# Designing a minibinder against ParE, substitution by substitution

The target was the plasmid stabilization protein ParE from Tistrella: MISRVDDVADTPEVLWTRRAREDVRDIYRWTFTHFGRRQADLWAEALTRATDIIRRQPDIGARAPFPPGYRRFPLHSHVIYYRRLPAGSQIVRILHGSRDAGQHLGGPPSEEA

The starting design was a 71-residue minibinder: MSRYSSFLVKLLLELVDEYIEAWKRRKRRAVSEEERRRAERFRREIIEMALDWYRKTGNEKFRRKALEAAQ

Here is the predicted structure of the unmutated complex.
């Protein structure tokens, strides 16, 4: 049990897994290639706003019903999957909304993929 | 003040570098007037892109890369 729920000494952080950074790179480059720089920059601005929201309000994202332990925050056609850590929030993946998060986060349905 | 995360800024800087190198290849390969004009338009697009990201982020490396492309 965390006995310091009232501790306001720490500033919330947003951390990025290596895979999440790769997701950003891949999505930005793909968007740039297929829709141009303007659309890619709009996506990057949206990512930045979403990240700042998560930083300020770590519980804002809906709990992912699957896989357990993650929260979801929408980002255009993608979804940011993140989890709470003692130091703040960790963005674990950014996946297109049509993709099965279980396969990409190790979640429970075994797969047909 | 830049709102972009540091690794996103790094990605954008890497993209500018990649485009500068692509422009240098196109410039070296250009033999026709049409090819030279396309290379020059590409160069101008790189400069505009880097300056736009400079304005958005305040990161001086973008301004420096725009100057590199202008050389």
């Amino acid at each position: 049990m965390i006995s310091r729920v009232d501790d306001v000494a720490d500033t919330p952080e947003v951390l990025w897994t290596r895979r999440a950074r790769e997701d950003v790179r891949d999505i930005y480059r793909w968007t740039f290639t297929h829709f141009g720089r303007r659309q890619a920059d709009l996506w990057a601005e949206a990512l930045t706003r979403a990240t700042d929201i998560i930083r300020r309000q770590p519980d804002i994202g809906a709990r992912a019903p699957f896989p357990p332990g993650y929260r979801r925050f929408p980002l255009h056609s993608h979804v940011i999957y993140y989890r709470r850590l003692p130091a703040g929030s960790q963005i674990v993946r950014i996946l297109h909304g049509s993709r099965d998060a279980g396969q990409h986060l190790g979640g429970p349905p075994s797969e047909e993929a | 003040m830049s709102r972009y995360s540091s690794f996103l800024v790094k990605l954008l800087l890497e993209l500018v570098d990649e485009y500068i190198e692509a422009w240098k290849r196109r410039k070296r390969r250009a033999v026709s007037e049409e090819e030279r004009r396309r290379a020059e338009r590409f160069r101008r697009e790189i400069i505009e892109m880097a300056l736009d990201w400079y304005r958005k982020t305040g990161n001086e490396k973008f301004r420096r890369k725009a100057l590199e492309a202008a050389q």

The site on ParE was mostly helical. It included the aromatic Trp16, Tyr28 and Phe32, the basic Arg21, Arg25, Arg29 and Arg37, and the acidic Asp41 and Glu45, and the binder faced it with two helices and a loop. All structures and binding effects described here are computational predictions, not measurements. Each candidate was made from, and compared with, the best design so far, called the parent sequence.

## 1. Tyr4 to Leu, Glu14 to Arg

The binder's Tyr4 rested against ParE's Glu45 and Thr48, while Glu14, in the first helix, formed a salt bridge with ParE's Arg25. The candidate ranked far worse and could not be placed reliably. Facing arginine with arginine probably caused repulsion, though losing the tyrosine ring may also have mattered.

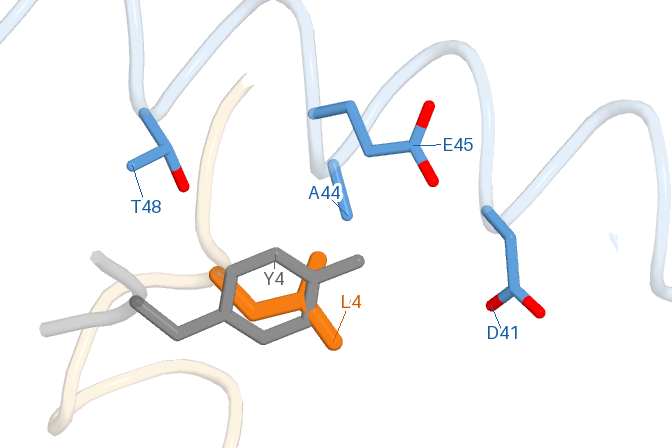
Tyr4 to Leu, laid onto the earlier pose near ParE's Asp41, Ala44, Glu45 and Thr48, with the old side chain gray, the new one orange and target residues blue. These views use one predicted model apiece and draw its polar contacts as dashes; only those that persist from model to model count as bonds in the text.

## 2. Lys10 to Glu, Leu11 to Phe, Tyr19 to Phe

In the first helix, Lys10 had no steady target contact, Leu11 lay against ParE's Arg25 and Tyr28, and Tyr19 met its Phe32. The modelled interface improved, making this the parent sequence. Both phenylalanines kept the old partners and Glu10 stayed unengaged, so the contacts did not explain the gain.

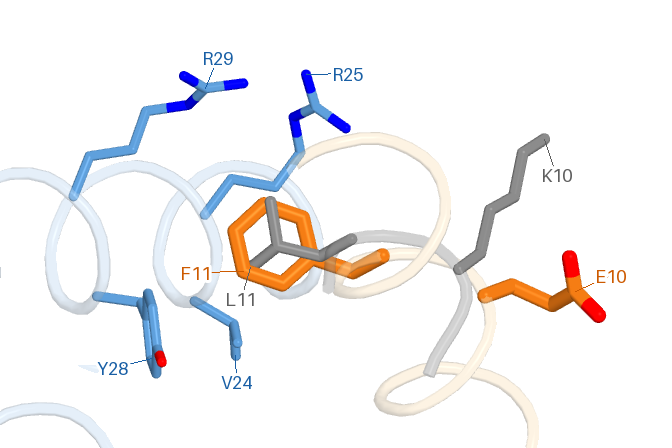
Leu11 to Phe and Lys10 to Glu, with ParE's Val24, Arg25, Tyr28 and Arg29.

## 3. Leu8 to Ile, Lys56 to Arg

Leu8 grazed ParE's Val24, Ala44 and Thr48, and Lys56, in the second helix, paired with its Asp41. The result was inferior by the score. Ile8 reached ParE's Leu47, and Arg56 paired with ParE's Glu45 instead. Either shift could have been responsible.

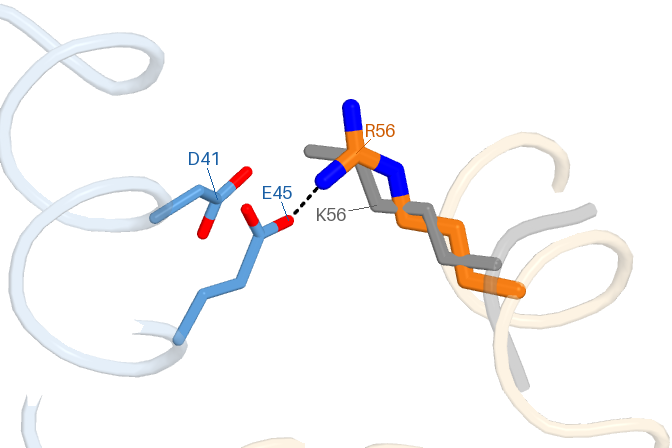
Lys56 to Arg, with ParE's Asp41 and Glu45.

## 4. Arg3 to Leu

Arg3, in the binder's opening loop, only brushed ParE's Thr48. The substitution was predicted to diminish binding. Leucine made glancing contact with the target's Thr48 and Asp52, perhaps giving up a useful positive charge near acidic residues for little packing.

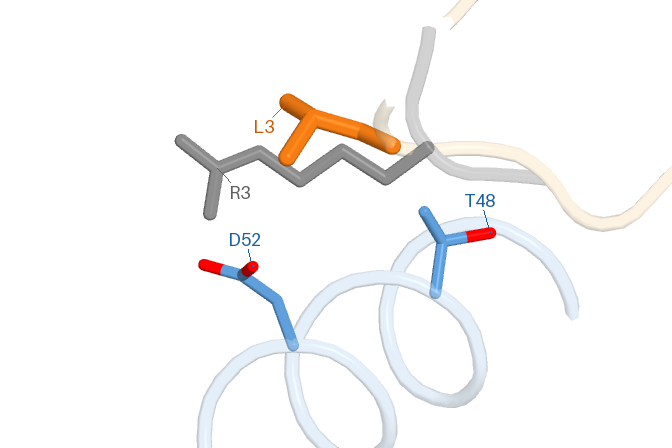
Arg3 to Leu, with the old binder laid onto the new pose beside ParE's Thr48 and Asp52.

## 5. Leu12 to Met, Met49 to Val, Lys56 to Gln

Leu12 leaned on ParE's Tyr28, Met49 on its Phe32 and Arg37, and Lys56 paired with its Asp41. The modelled interface deteriorated sharply, leaving no dependable binding arrangement. Valine's short reach and the lost salt bridge were both plausible causes.

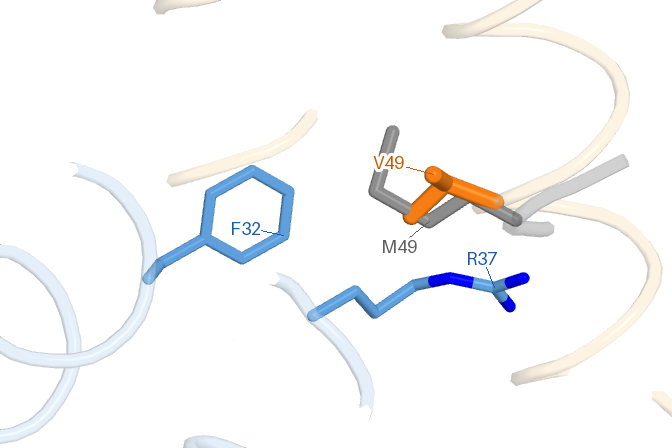
Met49 to Val, with ParE's Phe32 and Arg37.

## 6. Glu14 to Asn, Glu18 to Lys, Asp52 to Ala

All three binder acids formed salt bridges with ParE: Glu14 with Arg25, Glu18 with Arg25 and Arg29, and Asp52 with Arg37. This candidate ranked far worse, and its position on the target was uncertain. Removing three acids and adding a lysine likely spoiled the charge match.

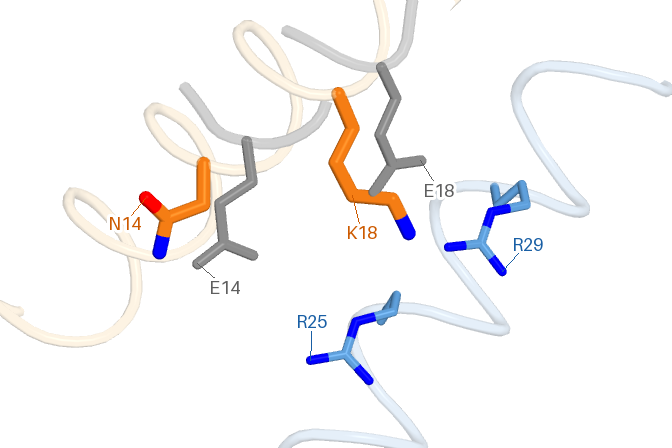
Glu18 to Lys and Glu14 to Asn, with ParE's Arg25 and Arg29.

## 7. Val31 to Gly, Asp52 to Thr

Val31 sat in a loop with no steady target contact. The binder's Asp52 paired with ParE's Arg37 but also lay near the like-charged Asp41. Together, the substitutions were predicted to boost binding greatly and were carried forward.

Thr52 only skimmed those two residues, and Gly31 stayed off the target. Elsewhere, Arg3 gained a salt bridge and Tyr4 a hydrogen bond to ParE's Glu45, the binder's own Glu45 paired with Arg37, and Lys56 lost its bridge to Asp41. Relieved repulsion or a more accommodating loop might have contributed.

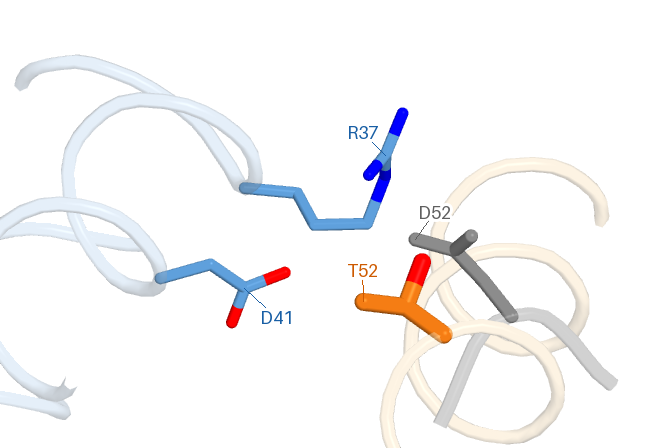
Asp52 to Thr, with ParE's Arg37 and Asp41.

## 8. Glu45 to Gly

The binder's Glu45, in the second helix, formed a salt bridge with ParE's Arg37. The candidate was far inferior by the score. Glycine made no steady contact, and the binder's Glu48 also lost touch with Arg37. The substitution probably both removed an anchor and loosened the helix.

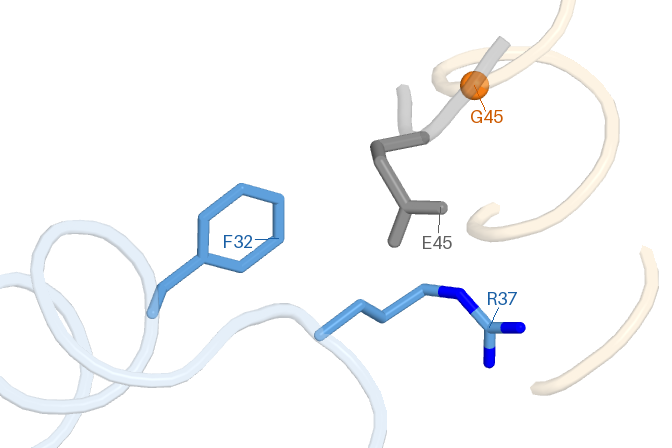
Binder Glu45 to Gly, with ParE's Phe32 and Arg37.

## 9. Phe11 to Val

Phe11 lay against ParE's Arg25 and Tyr28. The modelled interface improved, and this became the parent sequence. Val11 contacted Arg21 and Arg25, while the binder's Leu8 settled against Ala44 and Glu14 gained a bridge to Arg21. The smaller side chain may have let the helix seat more snugly.

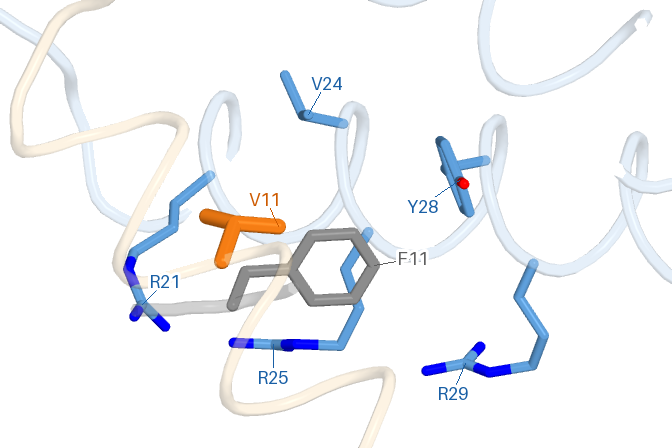
Phe11 to Val, with ParE's Arg21, Val24, Arg25, Tyr28 and Arg29.

## 10. Thr52 to Glu

Thr52 now hydrogen-bonded to ParE's Arg37. Replacing it left the ranking essentially unchanged, so threonine stayed. Glu52 hardly reached Arg37 or Asp41, and the binder's Glu48 took over from its Glu45 in pairing with Arg37, possibly an even trade.

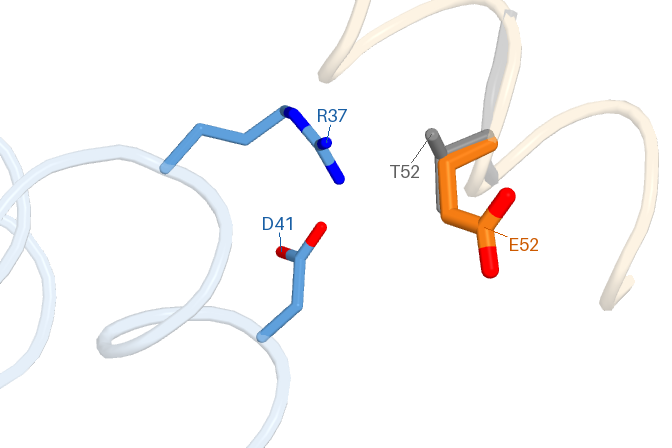
Thr52 to Glu, with ParE's Arg37 and Asp41.

## 11. Val11 to Glu, Leu15 to Glu, Glu45 to Lys

Val11 touched ParE's Arg21 and Arg25, and Leu15 its Arg25, Tyr28 and Arg29. The binder's Glu45 met Phe32 and paired with Arg37. Predicted binding diminished greatly.

The new glutamates bridged to Arg25 and Arg29, but Glu14 and Glu18 lost their bridges, position 15 lost Tyr28, and Lys45 kept only Phe32. The added acids apparently displaced existing pairs at the cost of nonpolar packing, and lysine may have repelled Arg37.

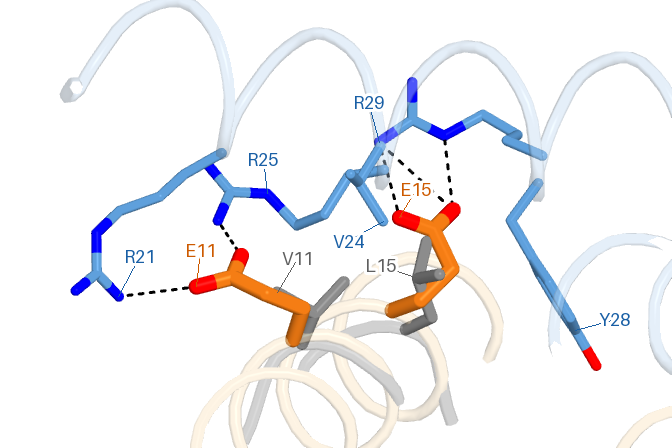
Leu15 to Glu and Val11 to Glu, with ParE's Arg21, Val24, Arg25, Tyr28 and Arg29.

## 12. Thr52 to Asn

This substitution replaced the threonine hydrogen-bonded to ParE's Arg37. The candidate ranked about level and was not kept. Asn52 bonded to ParE's Asp41, while the binder's Glu45 traded its salt bridge for a hydrogen bond to the Arg37 backbone. These polar contacts seemed interchangeable.

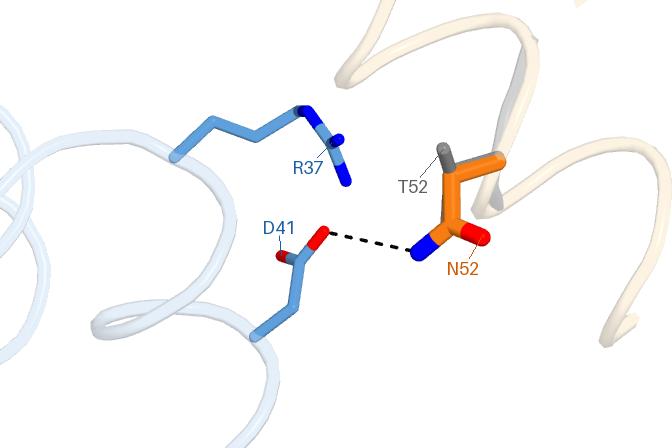
Thr52 to Asn, with ParE's Arg37 and Asp41.

## 13. Thr52 to Asp

The starting aspartate returned in place of Thr52 and its hydrogen bond to ParE's Arg37. Predicted binding held steady, and the parent sequence stood. Asp52 again paired with Arg37 while sitting near Asp41. This suggested that candidate 7 owed more to Gly31 than to Thr52, although Gly31 was never tested alone and position 11 had since changed.

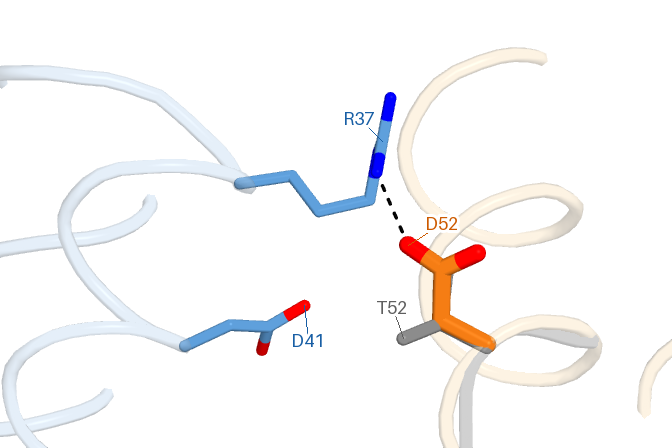
Thr52 to Asp, with ParE's Arg37 and Asp41.

## 14. Leu15 to Tyr, Glu18 to Gln, Glu45 to Ser

Leu15 nestled among ParE's Arg25, Tyr28 and Arg29, Glu18 paired with Arg29, and the binder's Glu45 engaged Phe32 and Arg37. The modelled interface deteriorated severely, with no trustworthy placement. Two salt bridges had been removed, and the bulky tyrosine may have added crowding.

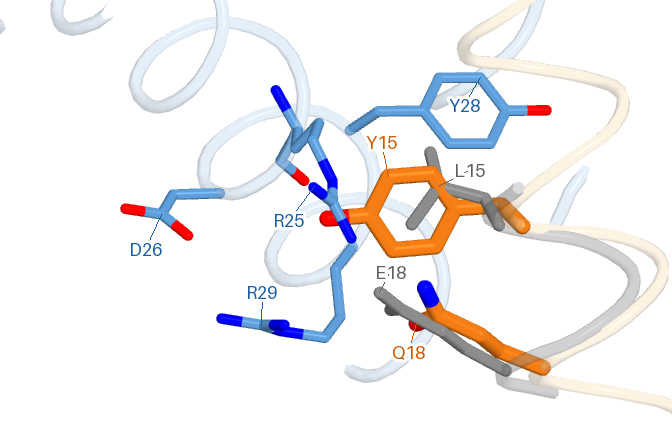
Leu15 to Tyr and Glu18 to Gln, with ParE's Arg25, Asp26, Tyr28 and Arg29.

## 15. Phe42 to Lys, Glu48 to Arg

In the second helix, Phe42 touched ParE's Phe32 and Glu48 lay along its Arg37. The candidate was comparable by the score and was set aside. Lys42 made no steady contact, while Arg48 still lay along Arg37 despite the like charge. Both positions appeared peripheral.

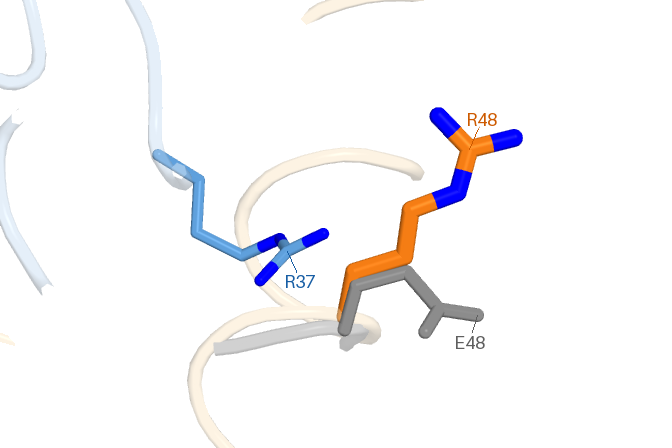
Glu48 to Arg, with ParE's Arg37.

## 16. Glu14 to Asn, Leu15 to Ile, Met49 to Phe

Glu14 bridged to ParE's Arg21 and Arg25, Leu15 touched Arg25, Tyr28 and Arg29, and Met49 contacted Tyr28, Phe32 and Arg37. This combination ranked worse. Phe49 kept methionine's partners, but Asn14 lost both bridges, Ile15 lost Arg29, and the binder's Leu8, Val11 and Phe42 each shed a contact. The missing acid was a likely contributor, though not isolated.

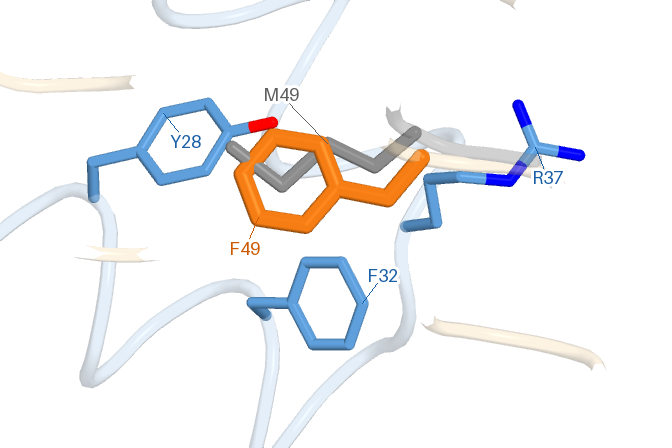
Met49 to Phe, with ParE's Tyr28, Phe32 and Arg37.

## 17. Glu48 to Phe

The binder's Glu48 rested against ParE's Arg37. The ranking scarcely moved, and glutamate was retained. Phe48 kept that contact while Thr52 lost its hydrogen bond to Arg37, again suggesting that neither position was demanding.

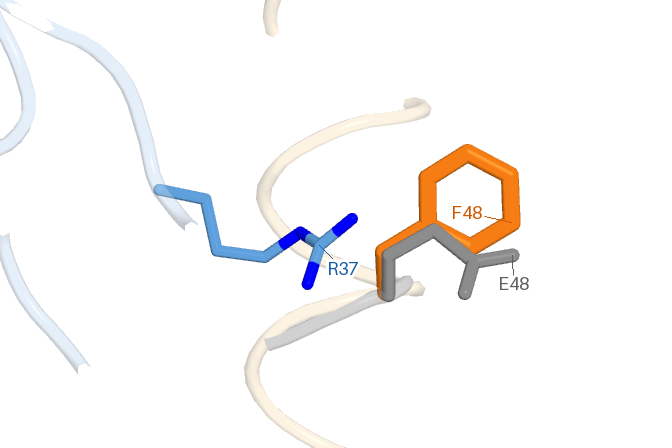
Glu48 to Phe, with ParE's Arg37.

## What ParE wants from a binder

The best design was candidate 9: MSRYSSFLVEVLLELVDEFIEAWKRRKRRAGSEEERRRAERFRREIIEMALTWYRKTGNEKFRRKALEAAQ

It carried Lys10 to Glu, Leu11 to Val, Tyr19 to Phe, Val31 to Gly and Asp52 to Thr. It ranked far better than the start, with a confidently predicted interface.

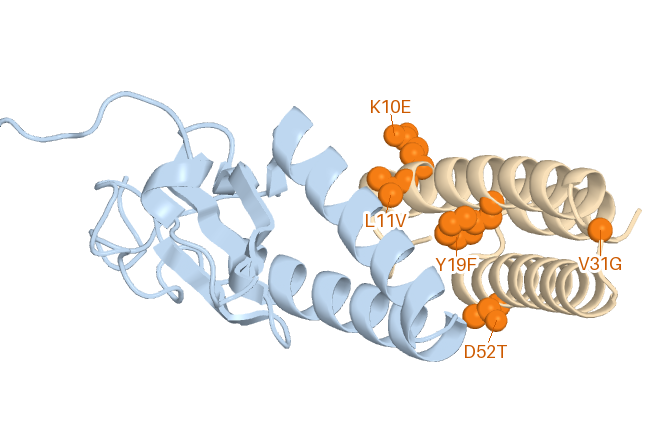
The final complex, with ParE pale blue, the binder pale orange and side chains that differ from the start as orange spheres.

The predictions favored a nonpolar face edged with acids. The binder's Phe7 met ParE's Trp16 and Val24, while Leu12, Leu15, Phe19 and Met49 covered Tyr28 and Phe32. At position 11, compact valine outranked phenylalanine.

Glutamates at binder positions 14, 18 and 45 matched ParE's Arg21, Arg25, Arg29 and Arg37. Every candidate that replaced one ranked lower, although only position 45 was tested alone. On ParE's acidic side, the best model had Arg3, Tyr4 and Lys56 engaging the target's Glu45, and Trp53 hydrogen-bonded to Asp41. Binder positions 48 and 52, and probably 42, were tolerant.

The predictions argued against glycine at binder position 45 and leucine at position 3. Less directly, they disfavored positive charges at 14, 18 or 45, and extra acids in place of the nonpolar residues at 11 and 15.